Client: My target is a bulb-type lectin domain-containing protein from Actinomycetes, possibly just one domain of it: MSTTRTRRPSIVRRLTGLAASAVLATVGLLATGGTAHAAYDPGAATIWNDEPLYAADWHVDNGPARLIMQRDGNLVVYVNGNVHWTANTQGCGAKAVMQTDGNLVVYGQNGSTVCWESHTAQNQLGTHYGVMKLRLNNNGTLTIYGAPDICRNAESTAPYSLDAPLCATIVRQF

The starting design is a minibinder of 71 residues: MKKIKNLSKEDAKELFKLKDEWLEENPEELLKVSSESEQMEKFVEYLKQKGIEVEDKEEFSKQFRKAFKEQ

Co-folded model of the target and the binder:
Amino acid sequence: MSTTRTRRPSIVRRLTGLAASAVLATVGLLATGGTAHAAYDPGAATIWNDEPLYAADWHVDNGPARLIMQRDGNLVVYVNGNVHWTANTQGCGAKAVMQTDGNLVVYGQNGSTVCWESHTAQNQLGTHYGVMKLRLNNNGTLTIYGAPDICRNAESTAPYSLDAPLCATIVRQF
Amino acid sequence: MKKIKNLSKEDAKELFKLKDEWLEENPEELLKVSSESEQMEKFVEYLKQKGIEVEDKEEFSKQFRKAFKEQ
């Protein structure tokens, strides 16, 4: 919206959304250079691998549920805008990482201070899971699932899937 | 005896709860199974003990997996 000045005595200033929007639209949105969020599959509502959620209000959604790494450093689950769960990392957290070792960790700005962790790394559990993933359900339940070894074919190394409910064992739930 | 032919959202929620309870209650029984097909057979048997009958195991398995992905 440009500031407009008329020759008549009325001084009414209006911002047109089109001017701001049109200019931004023609700048060539940098969608291809967009920052990768955590590896989130909306169709499976799962997060895995070492891609962080940064404390810049990065988030994933599942319907009314939101998992967000807030600018204040807190990792929070909201449902319909209400706090469902929090790691209580305000003032400390800089990123949340669902690690391939199965641990969910909120790290501080130096990249190594642990503000909070789920304590679900496989070596901490004393139990072996072939795959571990973080899932946000549409009711706000946040779960770390593990596929137990029994879900692997006993006669082969065939892969197994956390998309199969009978192979999705709850390791930790928030 | 409740019969499940088409999996509703309400039925799916109850079945996910039962699945989680079953996996927690019977870890040694799971160590004895050698395939996902055998695991499904035992889960269907567990559901029968809970008063729930699955009429078509293949269609149930497909619907149950889909509902799990969609929660």

How does it sit?

Consultant: Every structure and outcome here is computed, not measured. The binder gathers around a target loop. Its Trp22 in helix 1 and Gln39, Met40 and Phe43 in helix 3 surround target Leu166. Its Lys19 in helix 1 and Phe64, Arg65 and Phe68 in helix 4 meet target Pro165. Near its C-terminus, backbone hydrogen bonds reach target Asn62 and Arg135.

Client: What happens with binder Met40 to Phe?

Consultant: Predicted binding is reduced. The flexible methionine rests against target Leu166, and a rigid ring may fit there less easily, though the mutant has no reliable pose to confirm that.

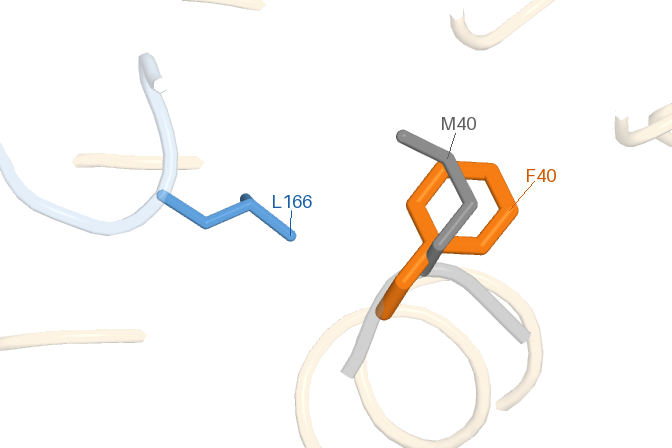
Binder Met40 to Phe beside target Leu166, with the old side chain gray, the new one orange and the target blue. Dashes in these pictures mark polar contacts in a single prediction; the text goes by what most predictions agree on, which may be fewer bonds.

Client: What about Lys19 to Tyr, Gln39 to Ile and Lys69 to Ala together?

Consultant: The calculation strongly disfavors them. Originally, binder Lys19 hydrogen-bonds to the target backbone at Pro165 and Ala168, as binder Gln39 does at Leu166, while Lys69 in helix 4 lies against target Asp163. Losing those bonds may matter, but the mutant's placement is uncertain and no swap can be blamed alone.

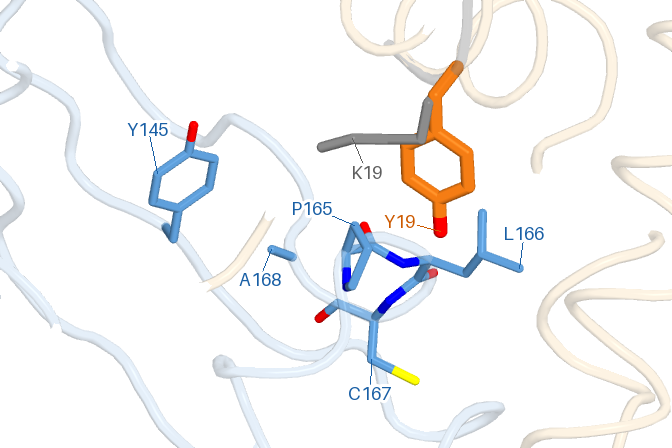
Binder Lys19 to Tyr, overlaid on the earlier pose near target Pro165 and Ala168.

Client: And Gln71 to Leu, at the binder's tail?

Consultant: Predicted binding is greatly reduced. The glutamine bonds to target Asn62 and Arg135 through its backbone, which leucine also has, so those contacts don't explain it. No dependable pose emerges; perhaps a greasy side chain suits this polar patch poorly.

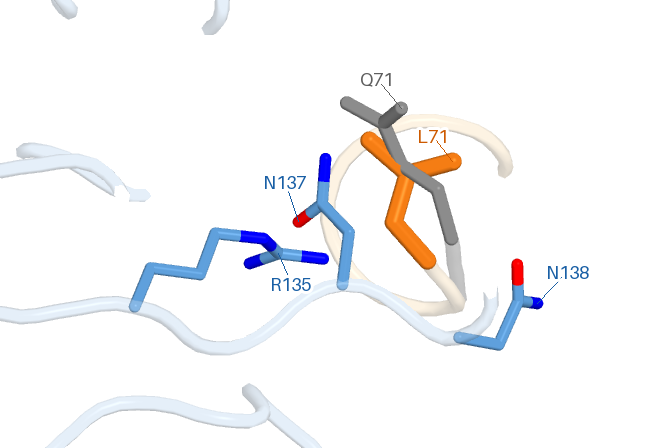
Binder Gln71 to Leu, overlaid on the earlier pose near target Arg135, Asn137 and Asn138.

Client: How does Phe43 to Gln fare in helix 3?

Consultant: It is heavily disfavored by the calculation, so the starting design remains the current lead. The ring presses against target Leu166. A polar amide probably covers that leucine less well, although the mutant cannot be placed with confidence.

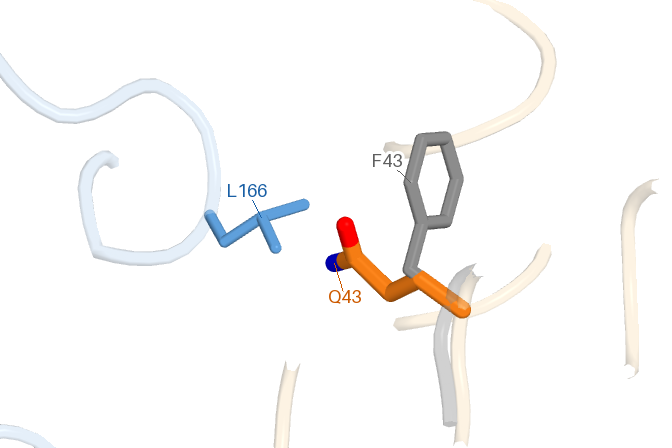
Binder Phe43 to Gln, overlaid on the earlier pose beside target Leu166.

Client: What about Glu36 to Tyr, in the same helix?

Consultant: Predicted binding is greatly improved, and this becomes the current lead. Glutamate only grazes target Cys151. Tyrosine lies against target Tyr160, Ala164, Leu166 and Cys167 and hydrogen-bonds to the Leu166 backbone. Its ring apparently fills a largely nonpolar space while its hydroxyl finds a partner. Elsewhere, binder Leu23 gains contact with target Thr169, and binder Leu31 with target Tyr129 and Pro148.

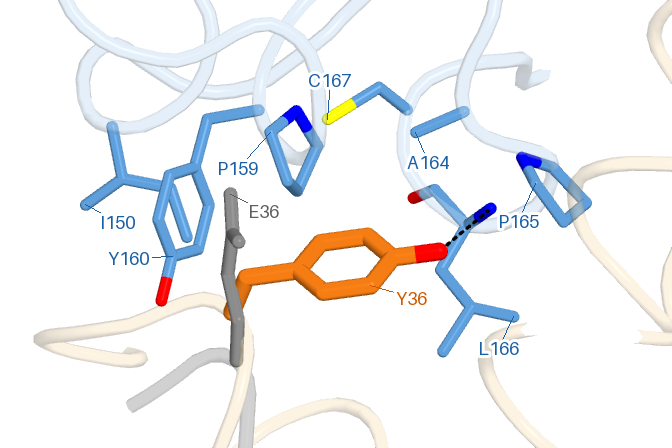
Binder Glu36 to Tyr among target Tyr160, Ala164, Leu166 and Cys167.

Client: Suppose that binder takes Leu23 to Ile, Tyr36 to Ile and Arg65 to Leu?

Consultant: Predicted binding is sharply reduced, with no trustworthy pose. The swaps alter helix 1 where it meets target Thr169 and helix 4 where it meets target Ala164 and Pro165, besides removing the tyrosine's ring and hydroxyl. Any of these could contribute.

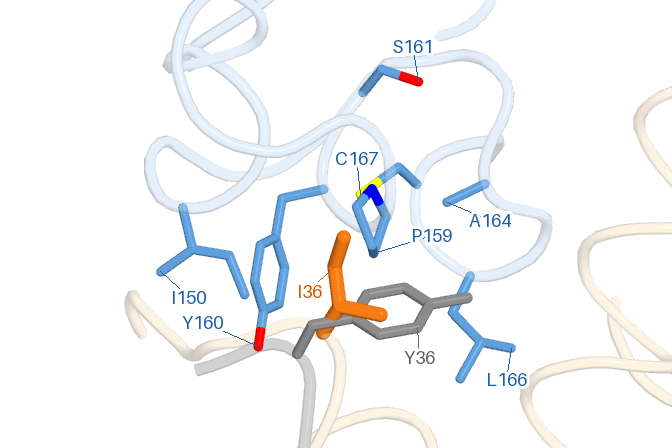
Binder Tyr36 to Ile, overlaid on the earlier pose near target Tyr160, Ala164 and Leu166.

Client: And Asn6 to Leu, in a binder loop?

Consultant: The calculation disfavors it. Neither residue keeps steady contact with the target, so the interface offers no explanation.

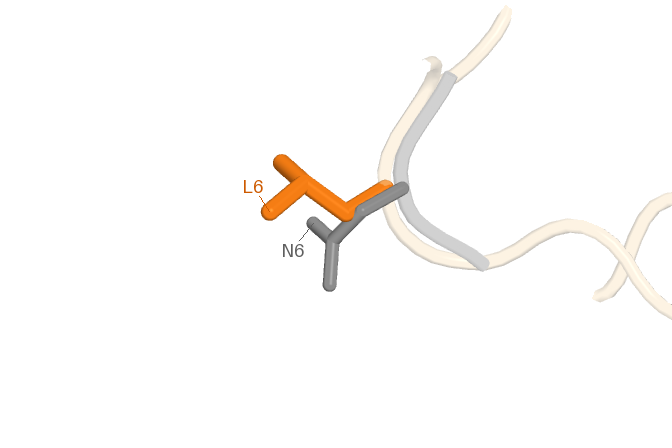
Binder Asn6 to Leu, with no target residue near enough to draw.

Client: What does binder Tyr36 to Asp do?

Consultant: It greatly reduces predicted binding and leaves the pose unresolved. Aspartate is probably too short to span target Tyr160 and Leu166, and its charge would be costly to bury there.

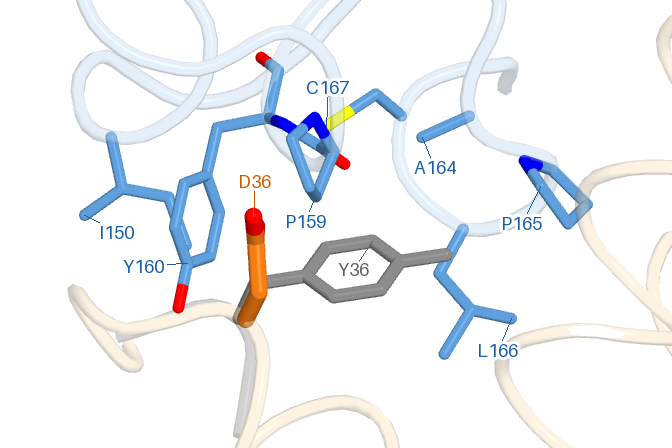
Binder Tyr36 to Asp, overlaid on the earlier pose near target Tyr160, Leu166 and Cys167.

Client: How about Gln39 to Met in helix 3?

Consultant: Predicted binding is improved, so Met39 joins Tyr36 in the current lead. The glutamine's hydrogen bond to the backbone of target Leu166 goes, but methionine still touches that leucine and also reaches target Pro148 and Ile150. The added nonpolar contact seems to outweigh the lost bond.

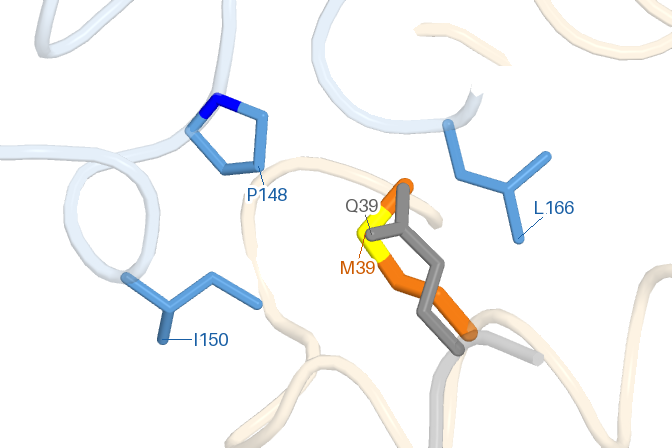
Binder Gln39 to Met beside target Pro148, Ile150 and Leu166.

Client: With that in place, what about binder Tyr36 to Glu?

Consultant: Restoring glutamate is strongly disfavored by the calculation. No reliable pose emerges, but a carboxylate presumably replaces neither the ring's packing nor the hydroxyl's bond to the backbone of target Leu166.

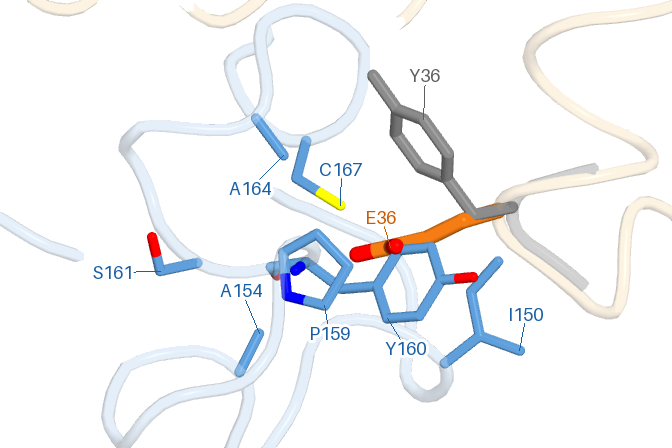
Binder Tyr36 to Glu, overlaid on the earlier pose near target Tyr160, Ala164 and Cys167.

Client: And binder Tyr36 to Val?

Consultant: Predicted binding is reduced, so tyrosine stays. Valine touches target Ile150 and Tyr160 but gives up target Ala164, Leu166 and Cys167, along with the hydrogen bond. It seems suitably nonpolar but too short.

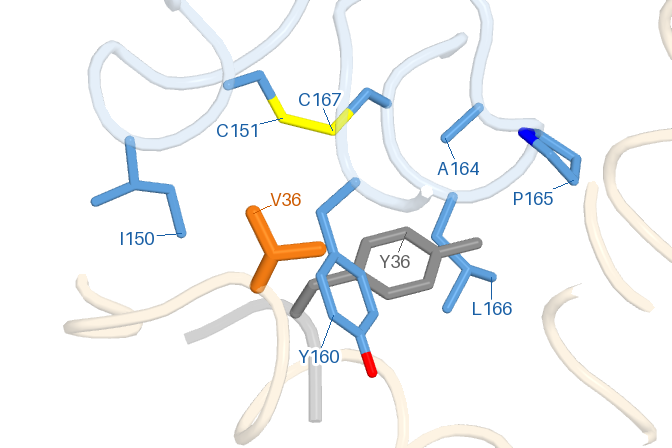
Binder Tyr36 to Val among target Ile150, Tyr160 and Leu166.

Client: What about Pro27 to Lys in a binder loop, Leu30 to Met in helix 2 and Gln71 to Thr at the tail?

Consultant: The calculation favors this mutant, and all three swaps enter the current lead. Before and after, binder positions 27 and 30 merely brush target Tyr129 and Pro148, respectively. The tail changes more. Where glutamine's backbone bonds to target Asn62 and Arg135, threonine's bonds to target Asn62, Asn137 and Asn138, and its hydroxyl to target Arg135 and Asn137. That network plausibly helps, though no mutant isolates it.

Packing also rearranges: target Leu166 trades binder Trp22 for Leu23, and target Ile150 trades binder Met39 for Val33.

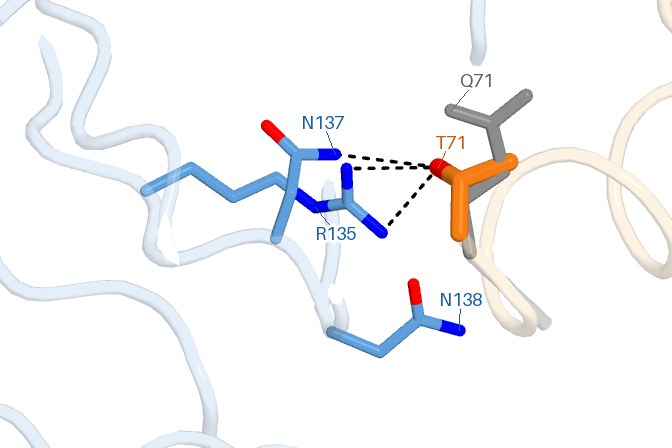
Binder Gln71 to Thr beside target Arg135, Asn137 and Asn138.

Client: How does the binder fare with Tyr36 to Glu, Phe68 to His and Thr71 to Gln?

Consultant: Predicted binding is greatly reduced, and the pose shifts. Binder Glu36 barely reaches target Ala164, losing the tyrosine's contacts. Binder His68 keeps target Pro165 and bonds to the backbone of target Leu162, but loses target Arg135. Binder Gln71 leaves the asparagine patch for target Ile170 and Gln173. Helix 1 contacts also reshuffle, so the causes cannot be separated.

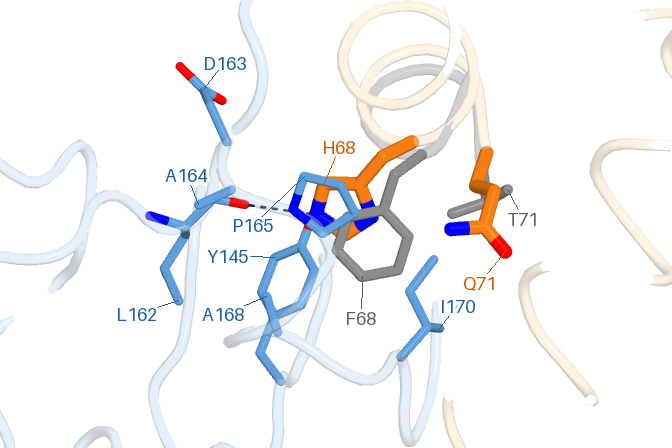
Binder Phe68 to His and Thr71 to Gln near target Leu162, Pro165 and Ile170, with the old binder overlaid on the new pose.

Client: What about Phe68 to Ala alone, in helix 4?

Consultant: The calculation strongly disfavors it. Phenylalanine contacts target Arg135, Asp163, Ala164, Pro165 and Ala168, of which alanine retains only Pro165. Binder Lys19, Leu23 and Arg65 also lose some packing on that loop, although binder Trp22 regains target Leu166. The ring appears to help seat the wider interface.

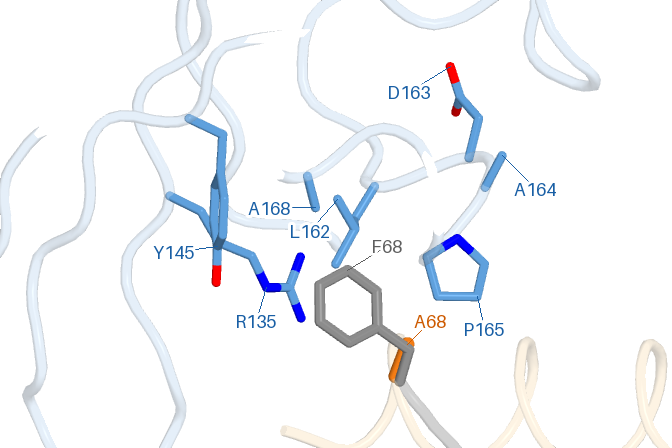
Binder Phe68 to Ala among target Arg135, Asp163, Pro165 and Ala168.

Client: And binder Asp20 to Ala, Leu31 to Phe and Phe68 to Tyr?

Consultant: Predicted binding is sharply reduced. In the current lead, Asp20 in helix 1 touches target Ile170, and Leu31 in helix 2 meets target Tyr129 and Pro148. Trimming the first, enlarging the second or adding a hydroxyl to the ring at binder position 68 could each spoil the fit; without a credible pose, the cause stays open.

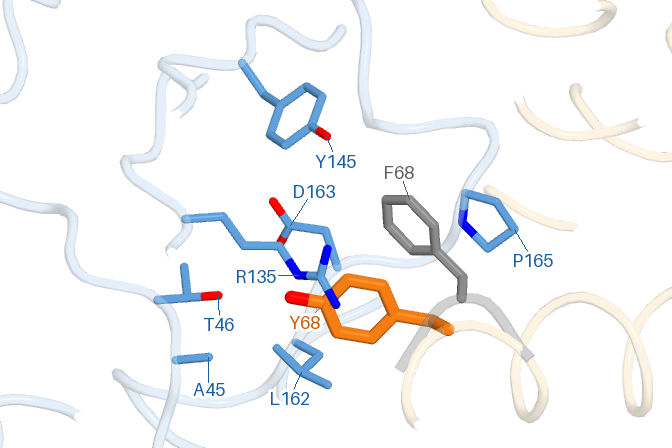
Binder Phe68 to Tyr, overlaid on the earlier pose near target Arg135, Tyr145 and Pro165.

Client: Which design comes out best overall?

Consultant: The one carrying Pro27 to Lys, Leu30 to Met, Glu36 to Tyr, Gln39 to Met and Gln71 to Thr. Its predicted binding is greatly improved over the start, and its interface is modelled with confidence.

Its sequence is: MKKIKNLSKEDAKELFKLKDEWLEENKEEMLKVSSYSEMMEKFVEYLKQKGIEVEDKEEFSKQFRKAFKET

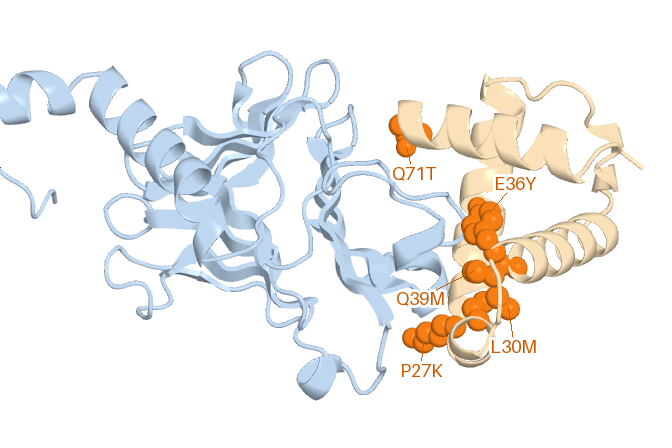
The final complex, with the target pale blue, the binder pale orange and side chains that differ from the start as orange spheres.

Client: So what does this target want from a binder?

Consultant: The predictions favor close, mostly nonpolar cover for target Pro165 and Leu166. On the binder, that means Phe68 over the proline, with Met39, Met40 and Phe43 around the leucine and Tyr36 adding both a ring and a hydrogen bond to the target backbone. They also favor a polar tail beside target Arg135, Asn137 and Asn138, with binder Thr71 the likely choice, though it appears only in combination.

They disfavor acidic or short side chains at binder position 36, phenylalanine at 40, glutamine at 43, alanine at 68 and leucine at 71.